Designing a small binder for a ubiquinol-cytochrome c chaperone domain

A glutamate projects from a helix of the target, a ubiquinol-cytochrome c chaperone domain-containing protein from Pseudomonadota. Around it lie small nonpolar side chains, several aspartates and a glycine-rich helix, together forming the site for a 78-residue minibinder. All structures and binding effects here are computed, not measured.

Target sequence: MFSISKFFRSAPDPREARRPLWNAVVAAARAPHWYLAGQVPDTLDGRFDMVSLVLALVLHRIDDDPDQALAGVELTELFVADMDGQMRQIGFGDMVVGKQVGRMVGALGGRLGAYRAPDGSAALEEALVRNLWRGKAPPAEGLAHVMAAVAALRTGLAAIPVADLVVADRLPGEPA

Starting binder: MKKMSLEELKKLAVKVYKEGDEELFREFIKRVSEKYGLSEEEIEEMYNEIAKNFPPGSRHPILQFQVYLRAKYKKHED

Here is the predicted structure of the unmutated complex.
């Protein structure tokens, strides 16, 4: 005998369905090669900038399927919630955290726009120097490494149906 | 009129994003105003601050704005 109440019970927070993908974004952004070969500063700012880059690339891919736009919103909500939680854990008050949320959303928005520049383009190089090295251009080998890694990640993401990506727990190039 | 839940408001934002309908955008602003107790003018000012970081004509800011509102006004979570 089926209980009708099983179909109407409260669902978990829907954005938690994106938690595996969010963890994969963070893991990809923490990969040592960005900071070693790529020479991204291994600082709090550099780590935030790397997460923002990888998140932007994943959100661009999700945009290819408007029917998955809700998943992109959920993923961005997890980004903001985790950053908000980290600030409160350090002891920042509600008013300071509120201002920082606005800055994070604005900064992500700017990066979403800037990182649409084509692979290999001067525009993408300029966007990366501005947003990943904060205007202090790295040695040429570091920039070349990051340009190649971004292109590889974009290529790998393009090969994944968006419906599969939004439930994924690994990004292209991650070990098994 | 009944306040929308956070999930209903998020779905409305996605619908505005997908369709680009000005009437839906005005409805979204009205519902945000009702839910958070802010004037429509205040809501539009906040939206415009987010939107100026995007290329002109982009519909992406509606999605980012909804995320911003949820995070900024956590006490209104259902």
């Amino acid at each position: 005998m089926f209980s009708i109440s099983k179909f109407f019970r409260s669902a978990p927070d829907p954005r938690e369905a994106r938690r595996p993908l969010w963890n994969a974004v963070v893991a990809a952004a923490r990969a040592p090669h960005w900071y070693l070969a790529g020479q991204v500063p291994d600082t709090l700012d550099g780590r935030f900038d790397m997460v923002s880059l990888v998140l932007a690339l994943v959100l661009h891919r999700i945009d290819d399927d408007p029917d998955q736009a809700l998943a992109g919103v959920e993923l961005t909500e997890l980004f903001v919630a985790d950053m908000d939680g980290q600030m409160r854990q350090i002891g920042f008050g509600d008013m300071v955290v509120g201002k920082q949320v606005g800055r994070m959303v604005g900064a992500l928005g700017g990066r979403l726009g800037a990182y649409r520049a084509p692979d290999g383009s001067a525009a993408l190089e300029e966007a990366l120097v501005r947003n990943l090295w904060r205007g202090k251009a790295p040695p040429a080998e570091g920039l070349a490494h990051v340009m190649a890694a971004v292109a590889a990640l974009r290529t790998g993401l393009a090969a994944i149906p968006v419906a599969d990506l939004v439930v994924a727990d690994r990004l292209p190039g991650e070990p098994a | 009129m009944k306040k929308m839940s956070l999930e209903e408001l998020k779905k409305l934002a996605v619908k505005v994003y997908k369709e680009g309908d000005e009437e839906l955008f005005r409805e979204f602003i009205k519902r945000v105003s009702e839910k958070y107790g802010l004037s429509e003018e205040e809501i539009e000012e906040m939206y415009n601050e987010i939107a100026k970081n995007f290329p002109p004509g982009s519909r992406h800011p509606i999605l980012q704005f909804q995320v911003y509102l949820r995070a900024k006004y956590k006490k209104h979570e259902d």

The glutamate is target Glu77, which initially forms salt bridges with Lys10 in the binder's first helix and Arg70 in its fourth. Each design below makes replacements in the reference, the best binder so far, and they carry forward only if the design improves on it.

Is the L63F, Q64V design better, worse or the same as the starting reference for binding?

Prediction: Much worse. In helix 4, binder Leu63 rests against target Val73, and phenylalanine also reaches Ala69. Binder Val64 meets target Val105, which glutamine only grazed, but binder Tyr68 loses that contact. The new shapes may shift the helix, though neither replacement is tested alone.

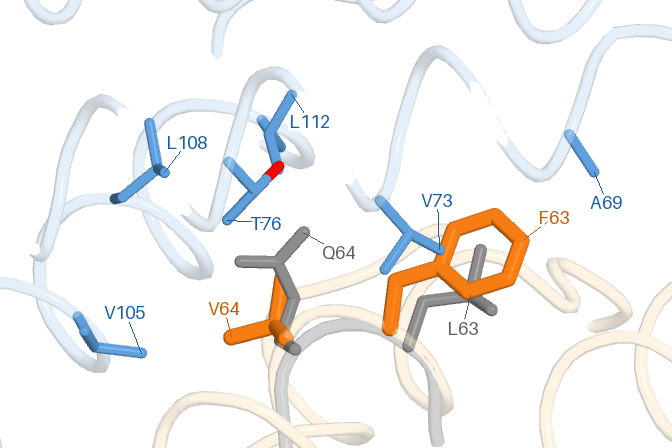
L63F and Q64V near target Ala69, Val73 and Val105, with old side chains gray, new ones orange and target residues blue. In every panel, a dashed line is a polar contact in that particular model; the text counts only contacts that most of the models share.

Does N53H gain or lose affinity compared with the reference?

Prediction: It gains affinity. In helix 3, binder Asn53 touches target Gly106, while histidine covers Gly109 too. Glycines leave a helix's backbone exposed, and a flat ring plausibly suits that surface. This design becomes the reference.

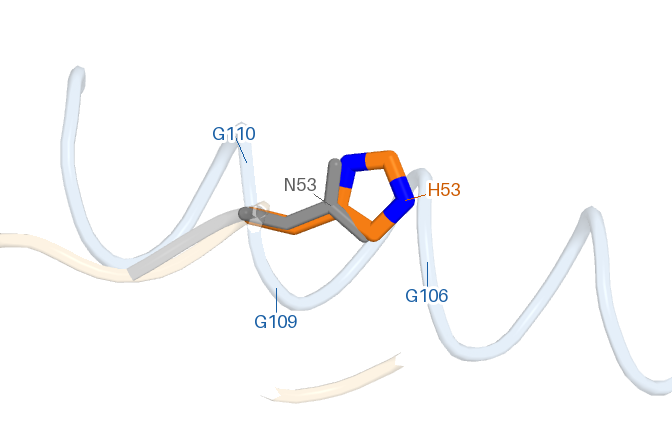
N53H beside target Gly106, Gly109 and Gly110.

Do E7Y, L63I and R70M affect binding?

Prediction: They seem to, weakening it greatly. Binder Met70 still touches target Glu77 but, being neutral, cannot keep arginine's salt bridges to it and Asp13. Binder Tyr7 leaves target Pro14, while Ile63 stays against target Val73. The lost charge pairing is a likely contributor.

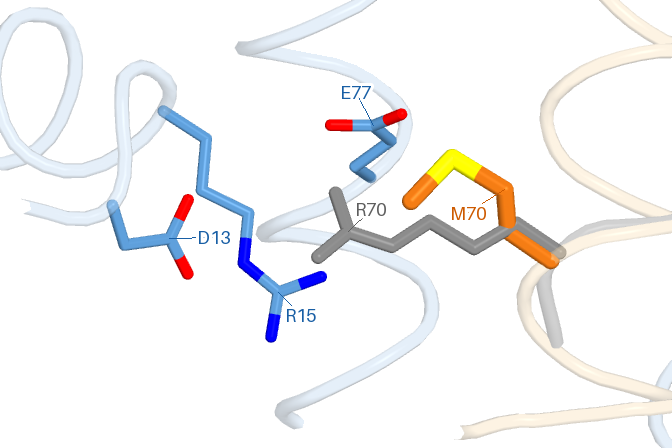
R70M beside target Asp13, Arg15 and Glu77.

Is the Q64T, V67T, Y68H design a better or worse binder than the reference, or the same?

Prediction: Much worse. Binder Val67 lies across target Thr76, Glu77 and Val80, whereas the similarly sized but polar threonine keeps only Thr76. Binder His68 retains target Val105 but loses Gly102, and position 64 remains loosely engaged. Helix 4 probably suffers from reduced nonpolar contact.

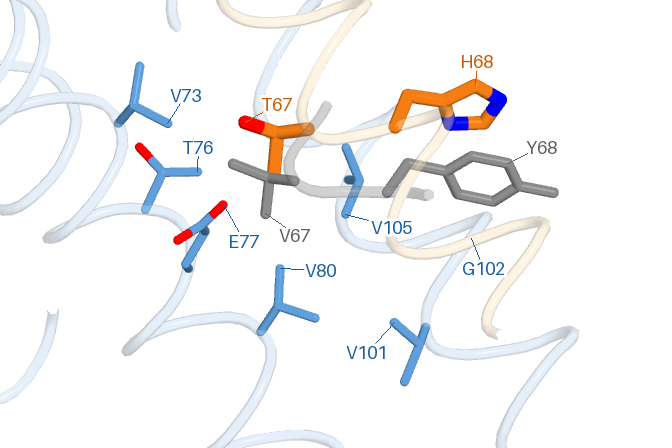
V67T and Y68H near target Thr76, Glu77, Val80, Gly102 and Val105.

Does the binder gain or lose affinity with E7M, V14F and K74R?

Prediction: It loses much affinity. In the reference, binder Glu7 touches target Pro14, Val14 fits against target Ala69 and Leu70, and Lys74 pairs with target Asp84. Phenylalanine may be too large for valine's place, but this design cannot be placed reliably on the target, so the cause is uncertain.

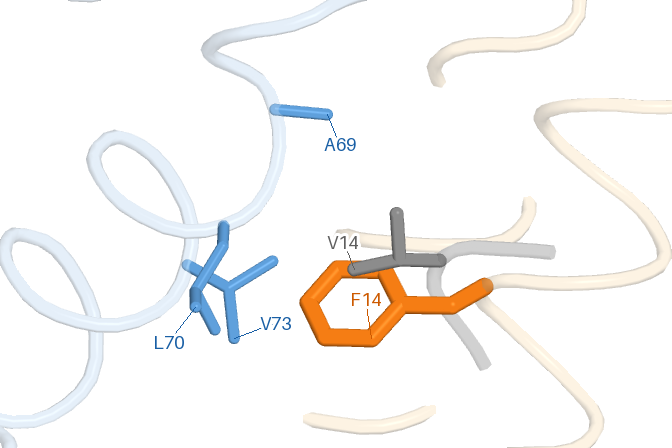
V14F beside target Ala69, Leu70 and Val73.

Do H60K and Q66Y change how the binder binds?

Prediction: Apparently so, as binding weakens. Binder Lys60 turns histidine's hydrogen bond with target Asp63 into a salt bridge, though it approaches the positive target Arg116. Binder Tyr66 reaches target Val73 and Glu77, where glutamine had no steady contact. These local gains do not explain the outcome. The cost may lie in helix 3, where binder Ile50 loses target Val105 and His53 loses target Gly106.

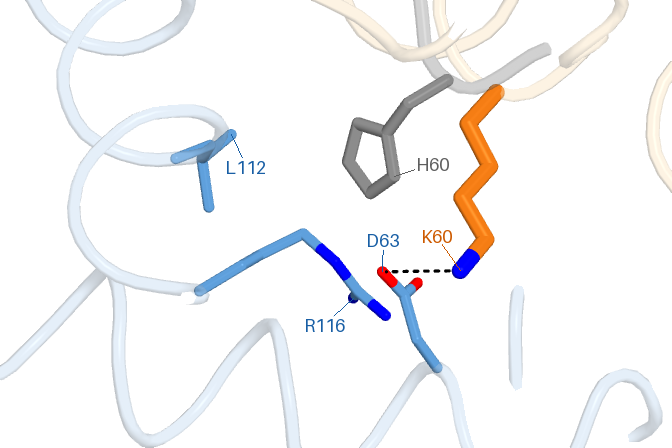
H60K beside target Asp63, Leu112 and Arg116.

With I50F, Q64M and R70K, is binding better, worse or unchanged?

Prediction: Much worse. Binder Phe50 keeps target Val105, and Met64 settles against target Thr76, Leu108 and Leu112. However, binder Lys70 pairs with target Glu77 without reaching Asp13, and binder Val67 loses target Val80. Arginine's longer, forked side chain may matter as well as its charge.

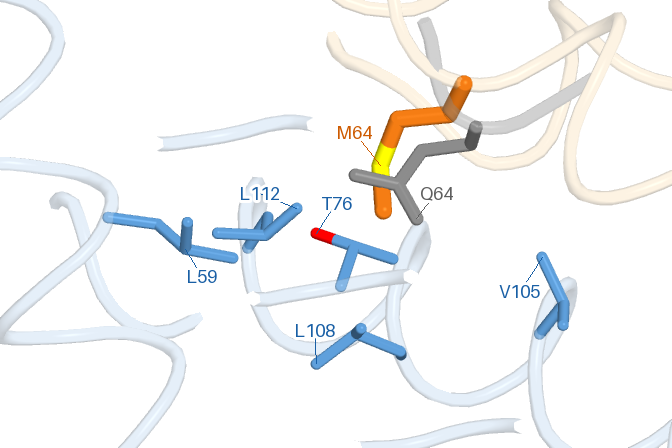
Q64M among target Thr76, Val105, Leu108 and Leu112.

Is affinity gained or lost with V14I, Y17N and H60F?

Prediction: Much is lost. Binder Ile14 keeps target Leu70 but leaves Ala69. The short Asn17 gives up tyrosine's contact with target Ala69 and its hydrogen bond to Asp63. Binder Phe60 lies against target Leu59, Asp63 and Leu112 but cannot supply histidine's hydrogen bond. Depriving that aspartate of polar partners may outweigh the added contact.

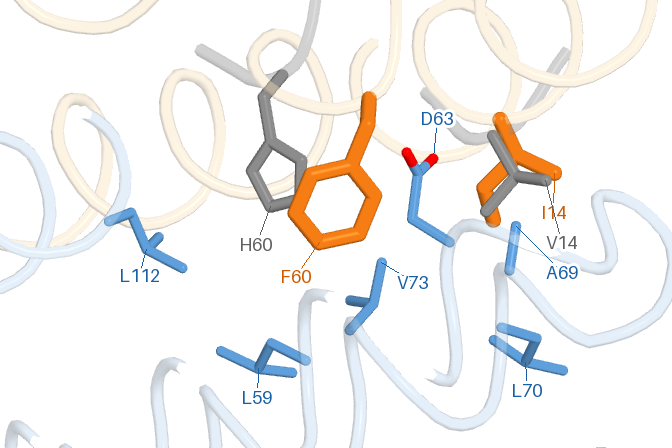
V14I and H60F near target Leu59, Asp63, Ala69, Leu70 and Leu112.

Does K10R alone affect binding?

Prediction: It seems to, and binding weakens. Binder Arg10 keeps the salt bridge to target Glu77 and adds one to Asp13, but comes near the positive target Arg15. Elsewhere, binder Arg70 loses contact with that arginine, and Ala71 with target Val101. Repulsion or crowding may cost more than the added bridge returns.

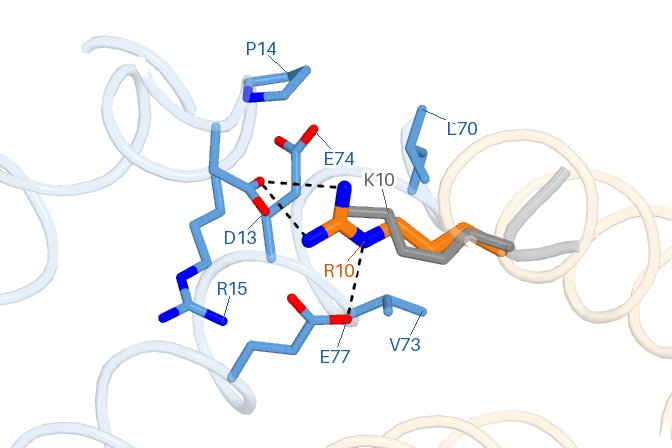
K10R among target Asp13, Arg15, Leu70 and Glu77.

Is the L63Y, A71P design better, worse or the same for binding?

Prediction: Much worse. Binder Leu63 and Ala71 contact target Val73 and Val101, respectively, in the reference, but this design yields no dependable bound structure. Proline lacks the backbone hydrogen a helix uses and may distort helix 4, while tyrosine may crowd the interface.

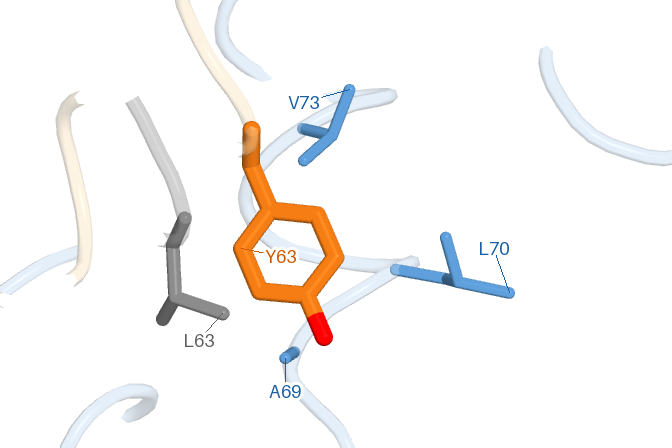
L63Y beside target Ala69, Leu70 and Val73.

Do E7R, V14I and R70D raise or lower affinity?

Prediction: They lower it sharply. Binder Asp70 loses the salt bridges to target Asp13 and Glu77 and puts a negative charge beside the latter, probably repelling it. Binder Arg7 finds no steady partner, and Ile14 again misses target Ala69, so these may contribute too.

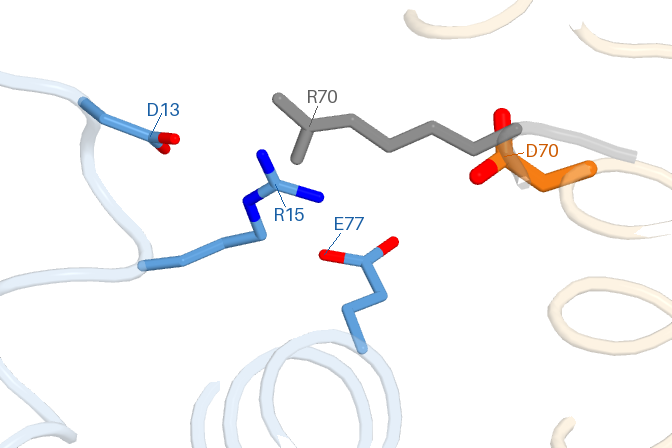
R70D beside target Asp13, Arg15 and Glu77.

Do V14Y, K18Y and Y68T make a difference to binding?

Prediction: They appear to weaken it greatly. No trustworthy complex emerges, so only the old contacts offer clues. Binder Lys18 touched target Pro66 and formed a salt bridge with Asp67, which tyrosine cannot reproduce. Binder Tyr14 may crowd target Ala69 and Leu70, and Thr68 may fall short of target Gly102 and Val105.

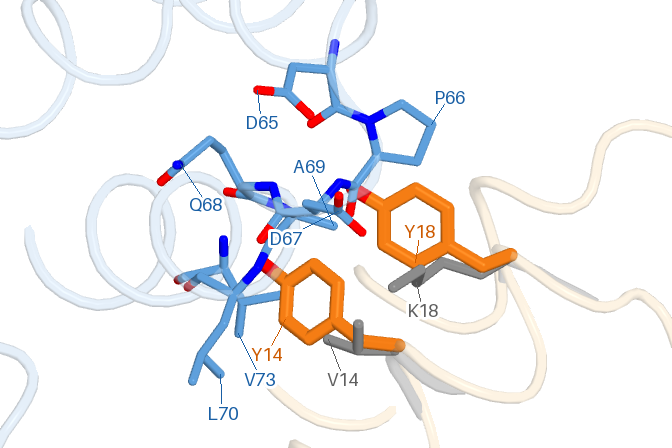
V14Y and K18Y, overlaid on the reference's pose, near target Pro66, Asp67, Ala69 and Leu70.

Is the S5T, L6V, H60K design better, worse or the same for binding?

Prediction: Better. Binder positions 5 and 6 make no lasting target contact before or after. Lys60 again forms a salt bridge with target Asp63, this time without approaching target Arg116 or costing helix 3 its contacts. That pairing plausibly helps, though its effect is not isolated. All three replacements enter the reference.

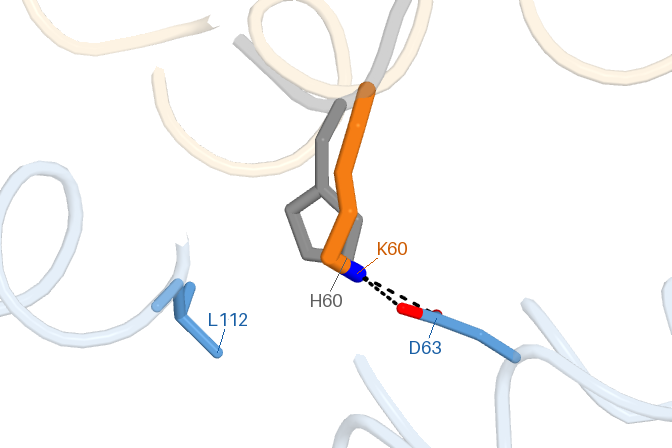
H60K beside target Asp63 and Leu112.

Does the Q64G, Q66Y design gain or lose affinity?

Prediction: It gains affinity. Binder Tyr66 lies against target Val73 and Glu77 and hydrogen-bonds to the glutamate, engaging a previously idle position. Gly64 removes a side chain that only brushed the target, and binder Lys10 gains a salt bridge to target Glu74. Since Lys60 and Tyr66 fared worse together earlier, context evidently matters: glycine may let helix 4 settle, or Thr5 and Val6 may act indirectly. Both replacements are kept.

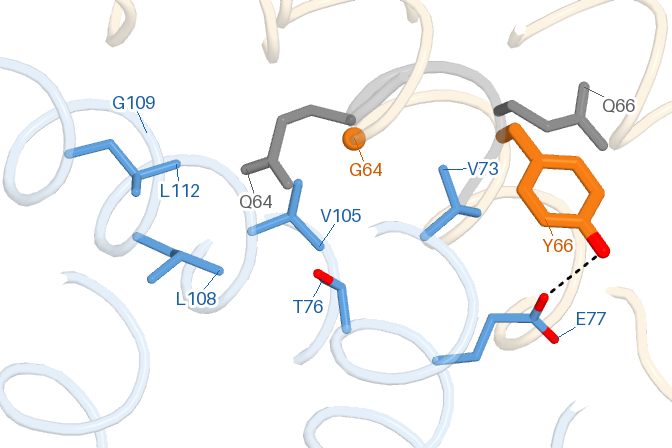
Q64G and Q66Y near target Val73, Thr76, Glu77 and Val105.

Do V14I, H53K and K60F affect binding?

Prediction: It seems so, as binding weakens. Binder Phe60 trades the salt bridge with target Asp63 for contact with Leu112. Binder Lys53 preserves histidine's contact with target Gly106 and its backbone hydrogen bond to Gly110. Binder Ile14 exchanges target Ala69 for Val73, and Lys10 loses target Glu74. The lost charge pairs are a plausible cause.

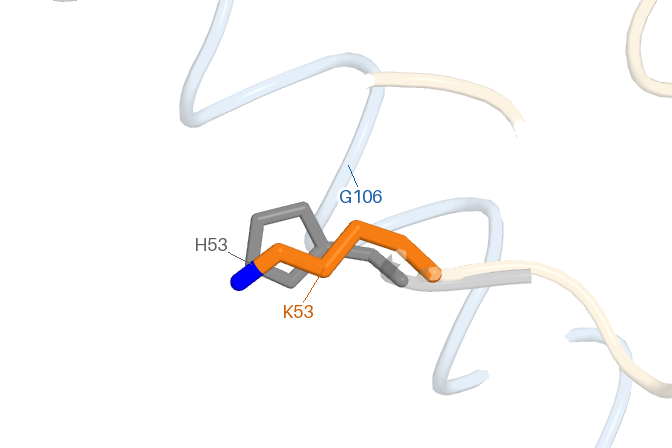
H53K beside target Gly106.

The best design overall carries S5T, L6V, N53H, H60K, Q64G and Q66Y, and is predicted to bind far better than the start, with a confidently modelled interface.

Final binder: MKKMTVEELKKLAVKVYKEGDEELFREFIKRVSEKYGLSEEEIEEMYNEIAKHFPPGSRKPILGFYVYLRAKYKKHED

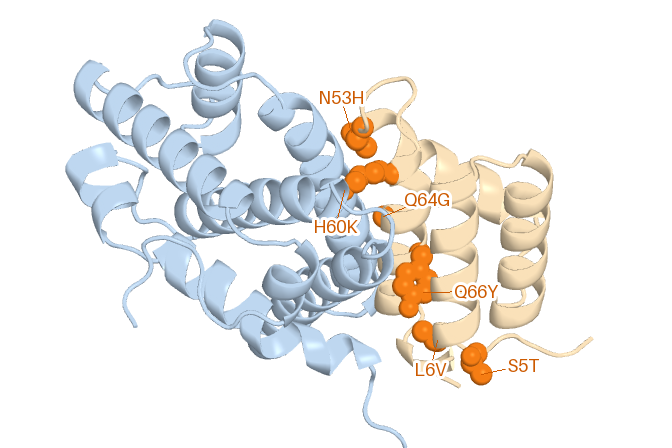
The final complex, with the target pale blue, the binder pale orange and side chains that differ from the start as orange spheres.

The predictions favor a binder that meets this target's acidic residues with positive side chains: Arg70 for target Asp13 and Glu77, Lys10 for target Glu74 and Glu77, Lys60 for target Asp63, and the retained Lys18 and Lys74 for target Asp67 and Asp84. Between them, they favor modest nonpolar side chains at binder Val14, Leu63, Val67 and Ala71. Rings appear to suit the flanks, with binder His53 and Tyr68 on the glycine-rich helix, Tyr17 on target Ala69, and Tyr66, accompanied by Gly64, at target Glu77.

They disfavor arginine at binder position 10, and designs that replace Arg70, enlarge positions 14 or 63, shrink Tyr68, or introduce Phe60 or Pro71. Only N53H and K10R are tested alone, so the other preferences are inferences from combined replacements.